Reading a nanobody interface on a DUF4357 domain, one substitution at a time

The patch of target that this nanobody covers is mixed. Part of it is nonpolar and aromatic, part is polar, and a positively charged arginine sits among them. The target is a DUF4357 domain-containing protein from Alphaproteobacteria, and the sequence used here may be only one domain of it. Every structure and every ranking below is computed, coming from a model that judges predicted interfaces; nothing has been measured at the bench.

Target sequence: MSKKDWFVMRPQKAQAYGRPEADGFLVHKGSTAMRDGSPSVKRDREERDRLVRQGILVPDSDPDLYRFSCDHLFSSSSAAGGVIRDGNCSGPQSWRRPSDNKTLKDASE
Starting nanobody, 114 residues: QVQLQESGGGLVQAGGSLRLSCAASGSLSSDYVAGWYRQAPGKQREFVAISIGELTLYAGSVKGRFTISRDNAKNTVYLQMNSLEPEDTAVYYCNVWDDNTVYWGQGTQVTVSA

In silico complex, binder last:
């Protein structure tokens, strides 16, 4: 991997940090996710709830948030963003690189 | 409008230490992202360290040797560089990302002699 840049997503109060990997999209321990974002898409909430039951997401000190207790690899940046936002997410257009503010899509070509 | 001023670069022997500072003038939000990047001659600028909220992240090549920190009361970001190696020779750049706006410092030269 010639670049090891981190990307950030900040839906509402949540703040998450991730990077693409060969087999998915890694979200870093300490990232937060919304407990109650946009519940119209039940698939993302069901996956979020599964991660809570597994202990991957735990309650944050902020009652509106969960926190990742460990690094977690999602199948894609959209799957990660959907859990973090608790709603629909176009990962490639939502994750941004702090060094130049490019979206994941624009940074990866 | 934010301006970044770097200091602390210079010439150091291998095994030595340097502390870089990056002072930010102007208004930053409480959740700005700060980082350090470096560029060696003939190479692309590369990530060194980033501070996001309570989280710090490092490039593998500097992990355990470099420490990013910041003093939010002074709007200043630091990079403590220990156990320096000749391969650390580069221009080091301070970066701040705040409210979708990117700020860069002018860079400071770090040269590590064998």
């Amino acid at each position: 991997m010639s670049k090891k840049d981190w990307f950030v997503m900040r839906p509402q109060k949540a703040q998450a940090y991730g990077r693409p990997e060969a087999d998915g999209f890694l979200v870093h321990k300490g990232s937060t996710a919304m407990r109650d974002g946009s519940p119209s898409v039940k698939r993302d909430r069901e996956e979020r709830d599964r991660l809570v039951r597994q202990g991957i997401l735990v309650p944050d000190s902020d009652p509106d948030l969960y926190r990742f207790s460990c690094d977690h690899l999602f199948s894609s940046s959209s799957a990660a963003g959907g859990v973090i936002r608790d709603g629909n997410c176009s990962g490639p257009q939502s994750w941004r690189r702090p060094s130049d503010n490019k979206t994941l899509k624009d940074a990866s070509e | 409008q934010v301006q970044l001023q770097e200091s602390g670069g210079g010439l150091v022997q291998a095994g030595g230490s340097l502390r870089l500072s990056c002072a930010a003038s102007g208004s930053l939000s409480s959740d700005y992202v700060a980082g350090w990047y470096r560029q060696a001659p003939g190479k692309q600028r590369e990530f060194v360290a980033i501070s996001i909220g309570e989280l710090t992240l490092y490039a593998g090549s500097v992990k355990g040797r470099f420490t990013i920190s910041r003093d939010n009361a002074k709007n200043t970001v630091y990079l403590q560089m220990n156990s320096l190696e000749p391969e650390d020779t580069a221009v080091y750049y301070c970066n701040v990302w705040d409210d979708n706006t990117v700020y860069w410092g002018q860079g400071t030269q770090v040269t590590v002699s064998a």

Residues are numbered sequentially along each chain as shown. In the starting model, two stretches of the target form the site: a strand region with W6, V8, R10, Q15 and Y17, and a loop with P98, S99, D100 and N101. From the binder, CDR1 offers D31 and V33, CDR2 offers I50, I52, L55 and L57, and CDR3 offers W97, N100 and V102. Framework residues Y37, F47 and W104 also touch the target, F47 against the target's W6 and the other two against its S99. Each mutant below is compared with the working design, meaning the best version found up to that point.

1. What happens when I52, in the middle of CDR2, is shortened to valine? The I52V mutant ranks about level with the working design, which stays as it was. The binder's I52 packs against the target's Q15 and Y17, and V52 does the same while adding a hydrogen bond from its backbone to Y17. Valine is slightly smaller but just as nonpolar, which probably explains why so little changes.

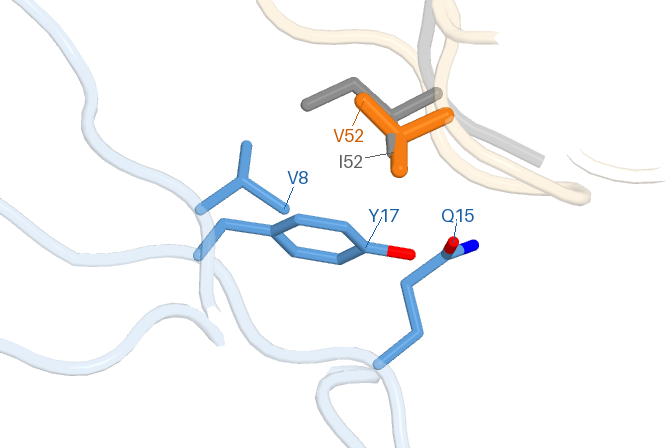
I52V in close-up, with the old side chain in gray, the new one in orange and the target's V8, Q15 and Y17 in blue. Here and below, any dashes link polar atoms that lie close in one sampled model; the text goes by what most predictions agree on, which may be fewer bonds.

2. What if I50, at the start of CDR2, becomes leucine? I50L ranks better, so L50 is carried forward. Isoleucine and leucine are the same size and equally nonpolar, and both pack against the target's P98. The listed contacts therefore don't explain the gain; a better fit of the differently branched side chain is possible, but that is a guess.

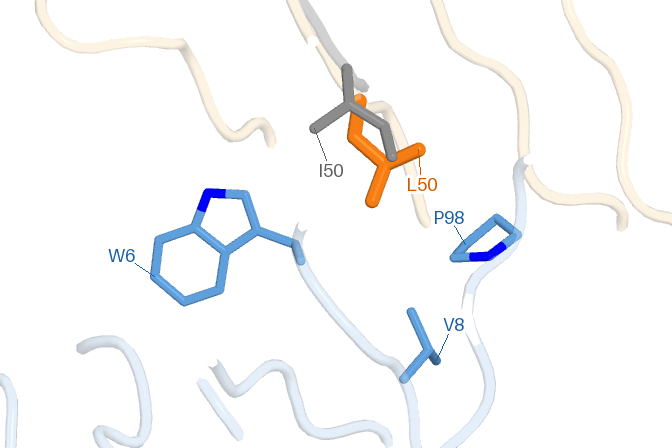
I50L in close-up, with the target's W6, V8 and P98.

3. Can D31 in CDR1 become leucine while N95 in CDR3 becomes aspartate? The D31L/N95D mutant ranks far worse, and the working design is kept. Before the change, the binder's D31 holds the target's R10 with a salt bridge and a backbone hydrogen bond, while N95 only grazes P98 and S99. Afterwards the model doesn't settle on a pose, so there are no new contacts to read. Leucine can't pair with the positive charge of R10, which may contribute, but the two substitutions came together and neither can be blamed alone.

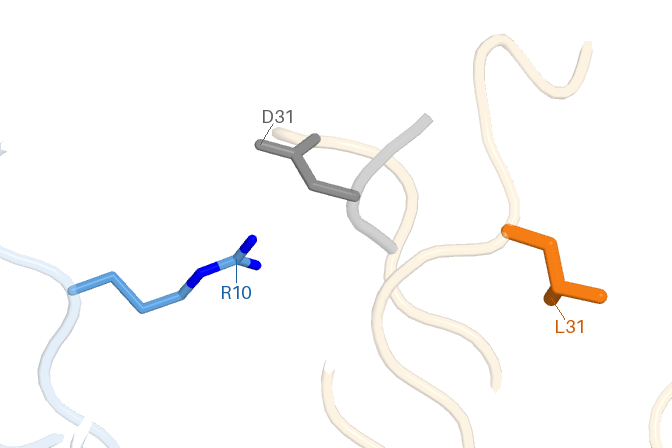
D31L laid onto the earlier design's pose, with the target's R10.

4. What does the interface look like when W97, the large aromatic residue of CDR3, is cut down to serine? W97S is expected to reduce affinity severely, and it is not kept. W97 spreads over the target's V8, R96, P98 and N101 and also hydrogen-bonds to N101. S97 keeps only the contact with P98. Serine is small and polar, so the likeliest reason is the loss of a broad nonpolar surface.

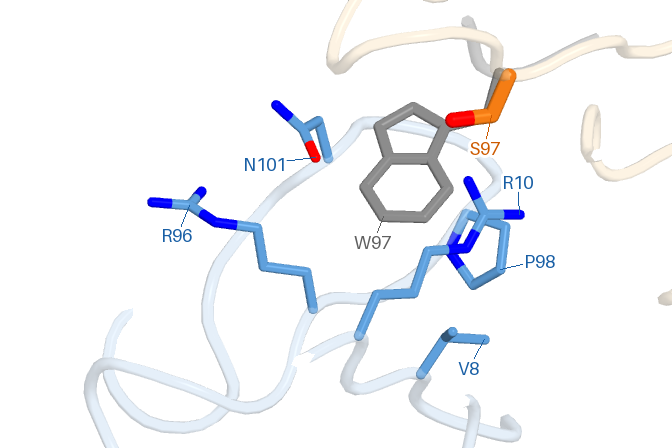
W97S in close-up, with the target's V8, R10, R96, P98 and N101.

5. How does CDR2 respond when L55 becomes glycine and A59 becomes glutamate? The L55G/A59E mutant ranks better, and both substitutions join the working design. On paper this is surprising: L55 packs against the target's Y17, whereas G55 scarcely reaches it, and position 59 has no steady contact with the target before or after. The contacts don't account for the gain, and nothing here shows which of the two changes is responsible, or whether both are.

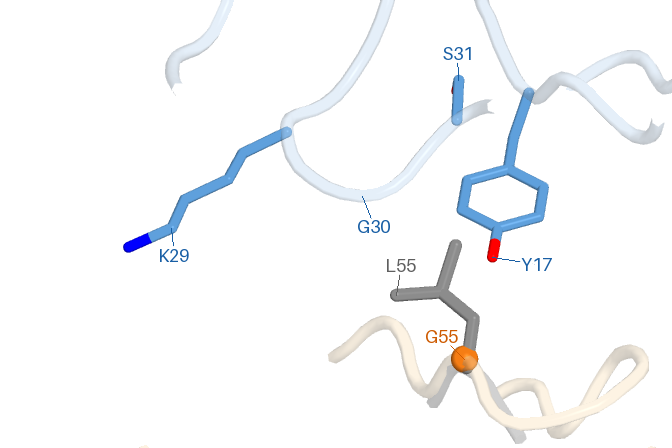
L55G in close-up, with the target's Y17, K29, G30 and S31.

6. Position 50 now holds leucine; what if it becomes asparagine? L50N ranks far worse and is dropped. L50 rests against the target's P98, and with N50 the model finds no pose it can trust. Asparagine is polar, so it probably makes a poor partner for a proline that both isoleucine and leucine can pack against.

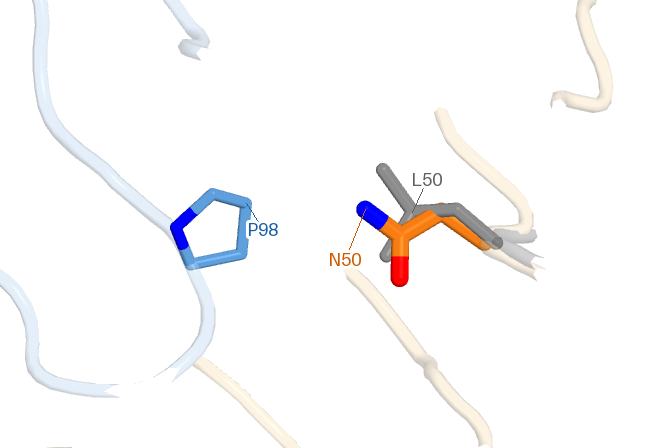
L50N in close-up, with the target's P98.

7. N95 sits in CDR3 and makes only light contact with the target's P98 and S99, so does it matter if it becomes proline? The N95P mutant falls far below the working design, which is unchanged. Again the predicted pose is too uncertain to read. Proline stiffens the backbone and lacks asparagine's polar side chain, and either could disturb this loop, though the slight starting contacts alone would not have foretold so large a drop.

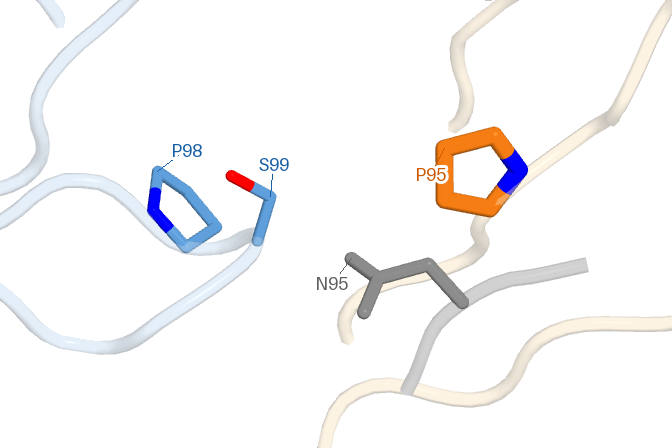
N95P in close-up, with the target's P98 and S99.

8. What if I52 is enlarged to phenylalanine? I52F ranks about the same, so isoleucine stays. In the working design, I52 packs against the target's V8, Q15 and Y17; F52 keeps only Y17, and the neighboring L50 loses its contact with P98. That these losses cost nothing overall is not explained by the contacts, though an aromatic ring against the aromatic Y17 may make up for some of them.

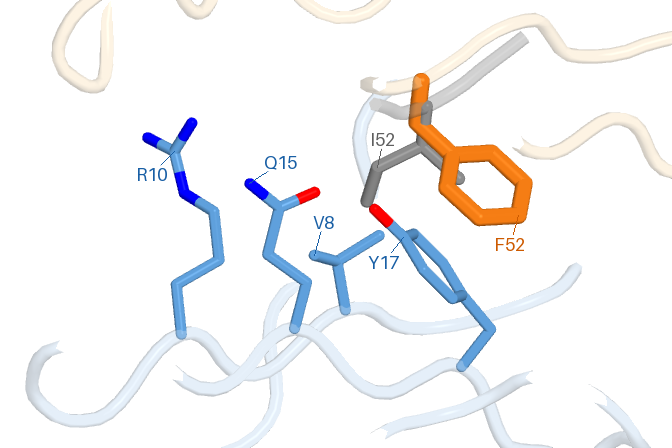
I52F in close-up, with the target's V8, R10, Q15 and Y17.

9. Would leucine at position 95 do more than asparagine does? The N95L mutant ranks worse, and N95 remains. L95 actually touches more, packing against the target's P98 and S99 where N95 merely brushed them, but L50 loses its hold on P98. One contact seems to have been traded for another, and leucine also gives up the polar group that asparagine can offer to this polar loop.

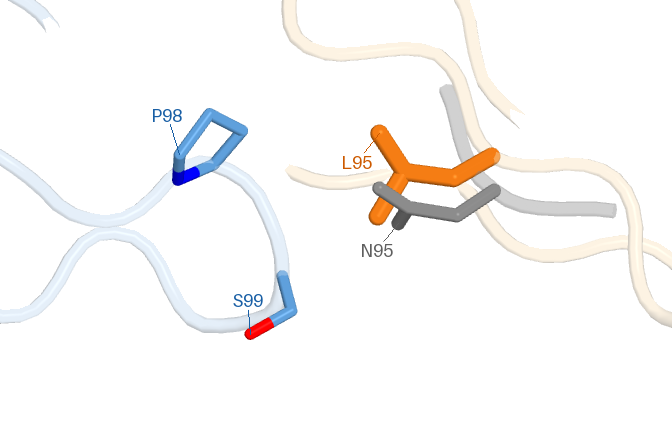
N95L in close-up, with the target's P98 and S99.

10. With glycine at position 55, what does a small hydroxyl-bearing side chain add? G55S makes no real difference to the ranking, and glycine is kept. S55 gains a hydrogen bond to the target's Y17 and packs against it, where G55 hardly touched it. The new contacts bring no predicted benefit, perhaps because a polar bond at this position replaces bonds to water and so gains little.

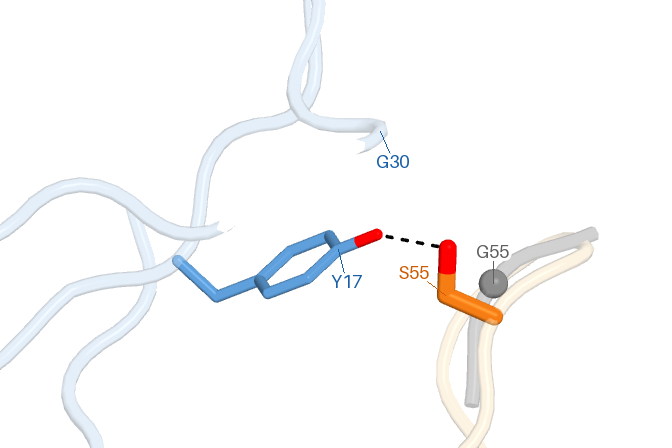
G55S in close-up, with the target's Y17 and G30.

11. Can N100 in CDR3 take on a negative charge as glutamate? N100E lands level with the working design and is not carried forward. N100 packs against the target's N101 and hydrogen-bonds to it through its backbone. E100 keeps the backbone bond and loses the packing. Since a backbone bond does not depend on side-chain identity, its survival plausibly explains the tolerance.

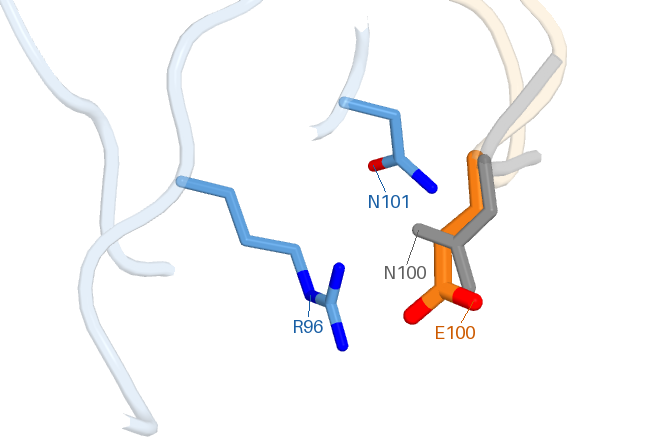
N100E in close-up, with the target's R96 and N101.

12. What about leucine at position 52, the same size as isoleucine but branched differently? I52L ranks about the same, and I52 stays. L52 keeps all three partners, the target's V8, Q15 and Y17, and adds a backbone hydrogen bond to Y17; G55 gains one to Y17 as well. Even so, the ranking doesn't move, so this site appears content with any of the nonpolar side chains tried so far.

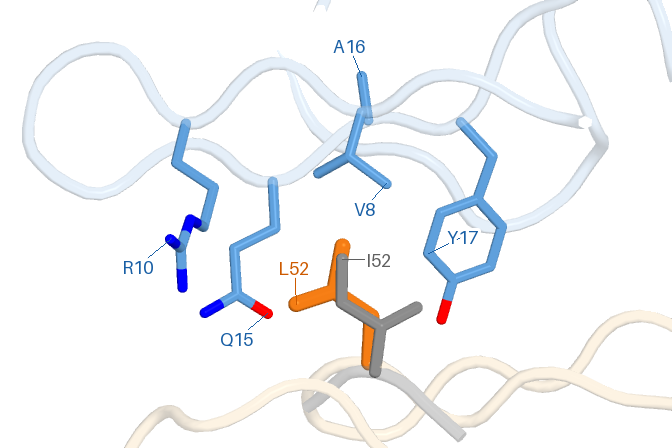
I52L in close-up, with the target's V8, R10, Q15, A16 and Y17.

13. What follows when G55 becomes tryptophan and N95 becomes glycine in the same mutant? G55W/N95G is expected to weaken affinity greatly, and neither substitution is kept. Before the change, both residues touch the target only lightly, G55 at Y17 and N95 at P98 and S99. Afterwards no dependable pose emerges. A very bulky side chain at 55 could crowd the surface, and glycine at 95 removes the polar side chain, but the two effects can't be separated.

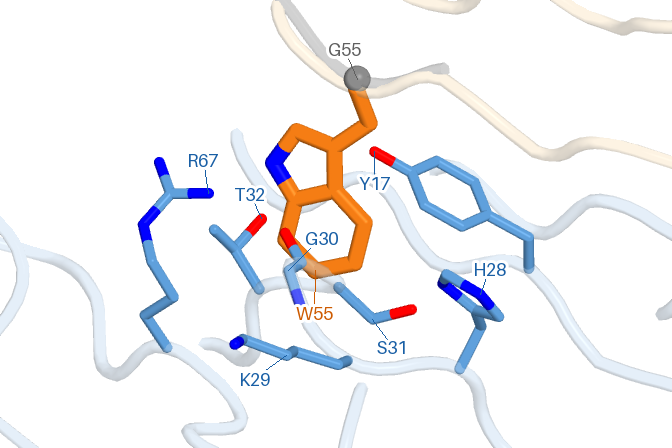
G55W laid onto the earlier design's pose, with the target's Y17, H28, K29, G30, S31, T32 and R67.

14. Can V33, the CDR1 residue that packs against the target's P98, be replaced by lysine? V33K ranks far worse, and valine is retained. The model no longer commits to a pose. Lysine is long and positively charged, so it is likely a bad match for a nonpolar contact, and the target's own positive R10 is part of the same site.

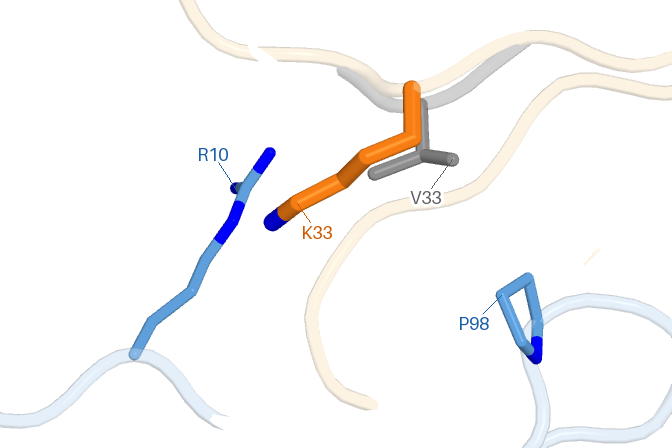
V33K laid onto the earlier design's pose, with the target's R10 and P98.

15. Position 52 has now held valine, phenylalanine and leucine; what about arginine? The I52R mutant ranks far below the working design, which keeps I52. I52 packs against the target's V8, Q15 and Y17, and no trustworthy pose replaces that arrangement. What sets arginine apart from the earlier substitutions is its charge, which probably suits neither the nonpolar V8 nor the nearby, also positive, R10.

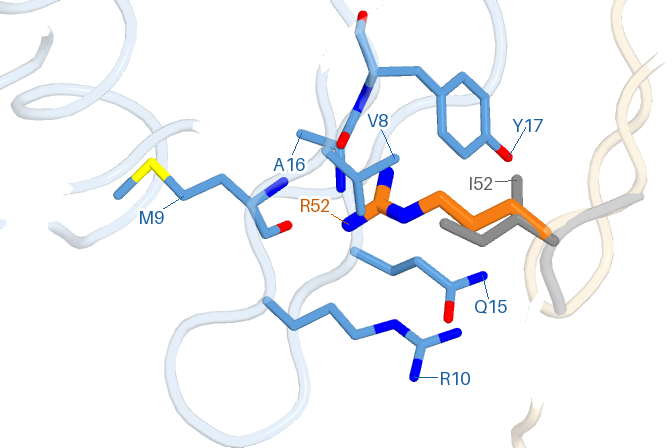
I52R laid onto the earlier design's pose, with the target's V8, M9, R10, Q15, A16 and Y17.

16. Serine has been tried at position 97; what if tryptophan gives way to leucine instead? W97L ranks better, and L97 enters the working design. L97 keeps P98 and N101 but gives up V8, R96 and the hydrogen bond to N101. Around it, N95 gains a side-chain hydrogen bond to the backbone of the target's S99, and N100 now bonds to N101 without using its backbone. D31 loses its backbone bond to R10, and I52 its contact with V8. Leucine is smaller than tryptophan yet still nonpolar, which may let the polar neighbors sit closer to the loop.

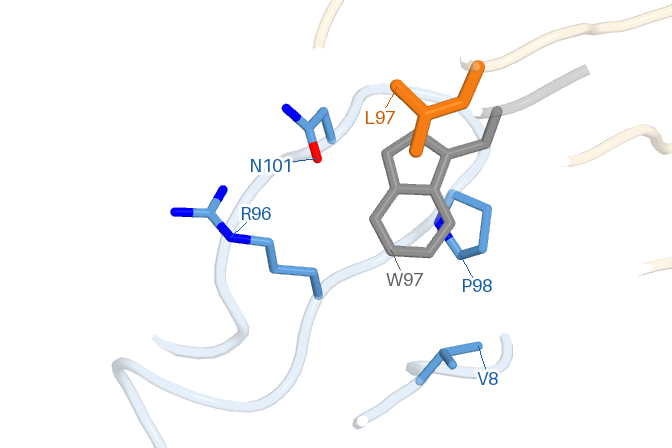
W97L in close-up, with the target's V8, R96, P98 and N101.

The best design overall therefore carries I50L/L55G/A59E/W97L, and it ranks far better than the starting nanobody.

Final nanobody: QVQLQESGGGLVQAGGSLRLSCAASGSLSSDYVAGWYRQAPGKQREFVALSIGEGTLYEGSVKGRFTISRDNAKNTVYLQMNSLEPEDTAVYYCNVLDDNTVYWGQGTQVTVSA

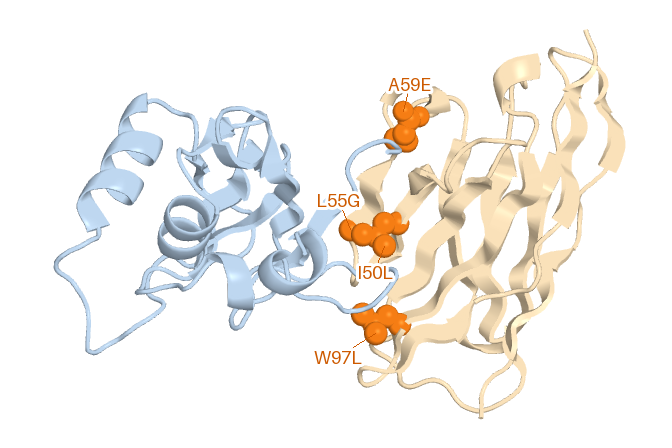
The whole final complex, with the target in pale blue, the binder in pale orange and the side chains that differ from the start as orange spheres.

What does this target want from a binder? The predictions, which are only moderately confident about the final interface, favor a nonpolar core around the target's P98. V33, L50 and L97 all pack there. Lysine at 33, asparagine at 50 and serine at 97 each rank far worse, so polar or charged side chains are best avoided at these positions. At 97 a nonpolar side chain seems to matter more than an aromatic one.

Position 52, facing Q15 and Y17, accepts isoleucine, valine, leucine or phenylalanine about equally, but not arginine. Position 95 is best left as asparagine, which in the final model bonds to the backbone of S99: proline and leucine both rank lower on their own, while aspartate and glycine were tried only alongside other changes. Position 100 tolerated glutamate, though only while W97 was still present.

At 55, glycine and serine rank alike; tryptophan looks risky, but its mutant also changed N95. The benefit of L55G/A59E belongs to the pair until each is tried alone. The value of D31 is equally unsettled, because its only replacement came with a change at 95. Finally, L57 and F47 pack against the target's W6, V102 against S99 and D100, and Y37 and W104 against S99. None of these five was varied, so keeping them is a sensible default, not a tested rule.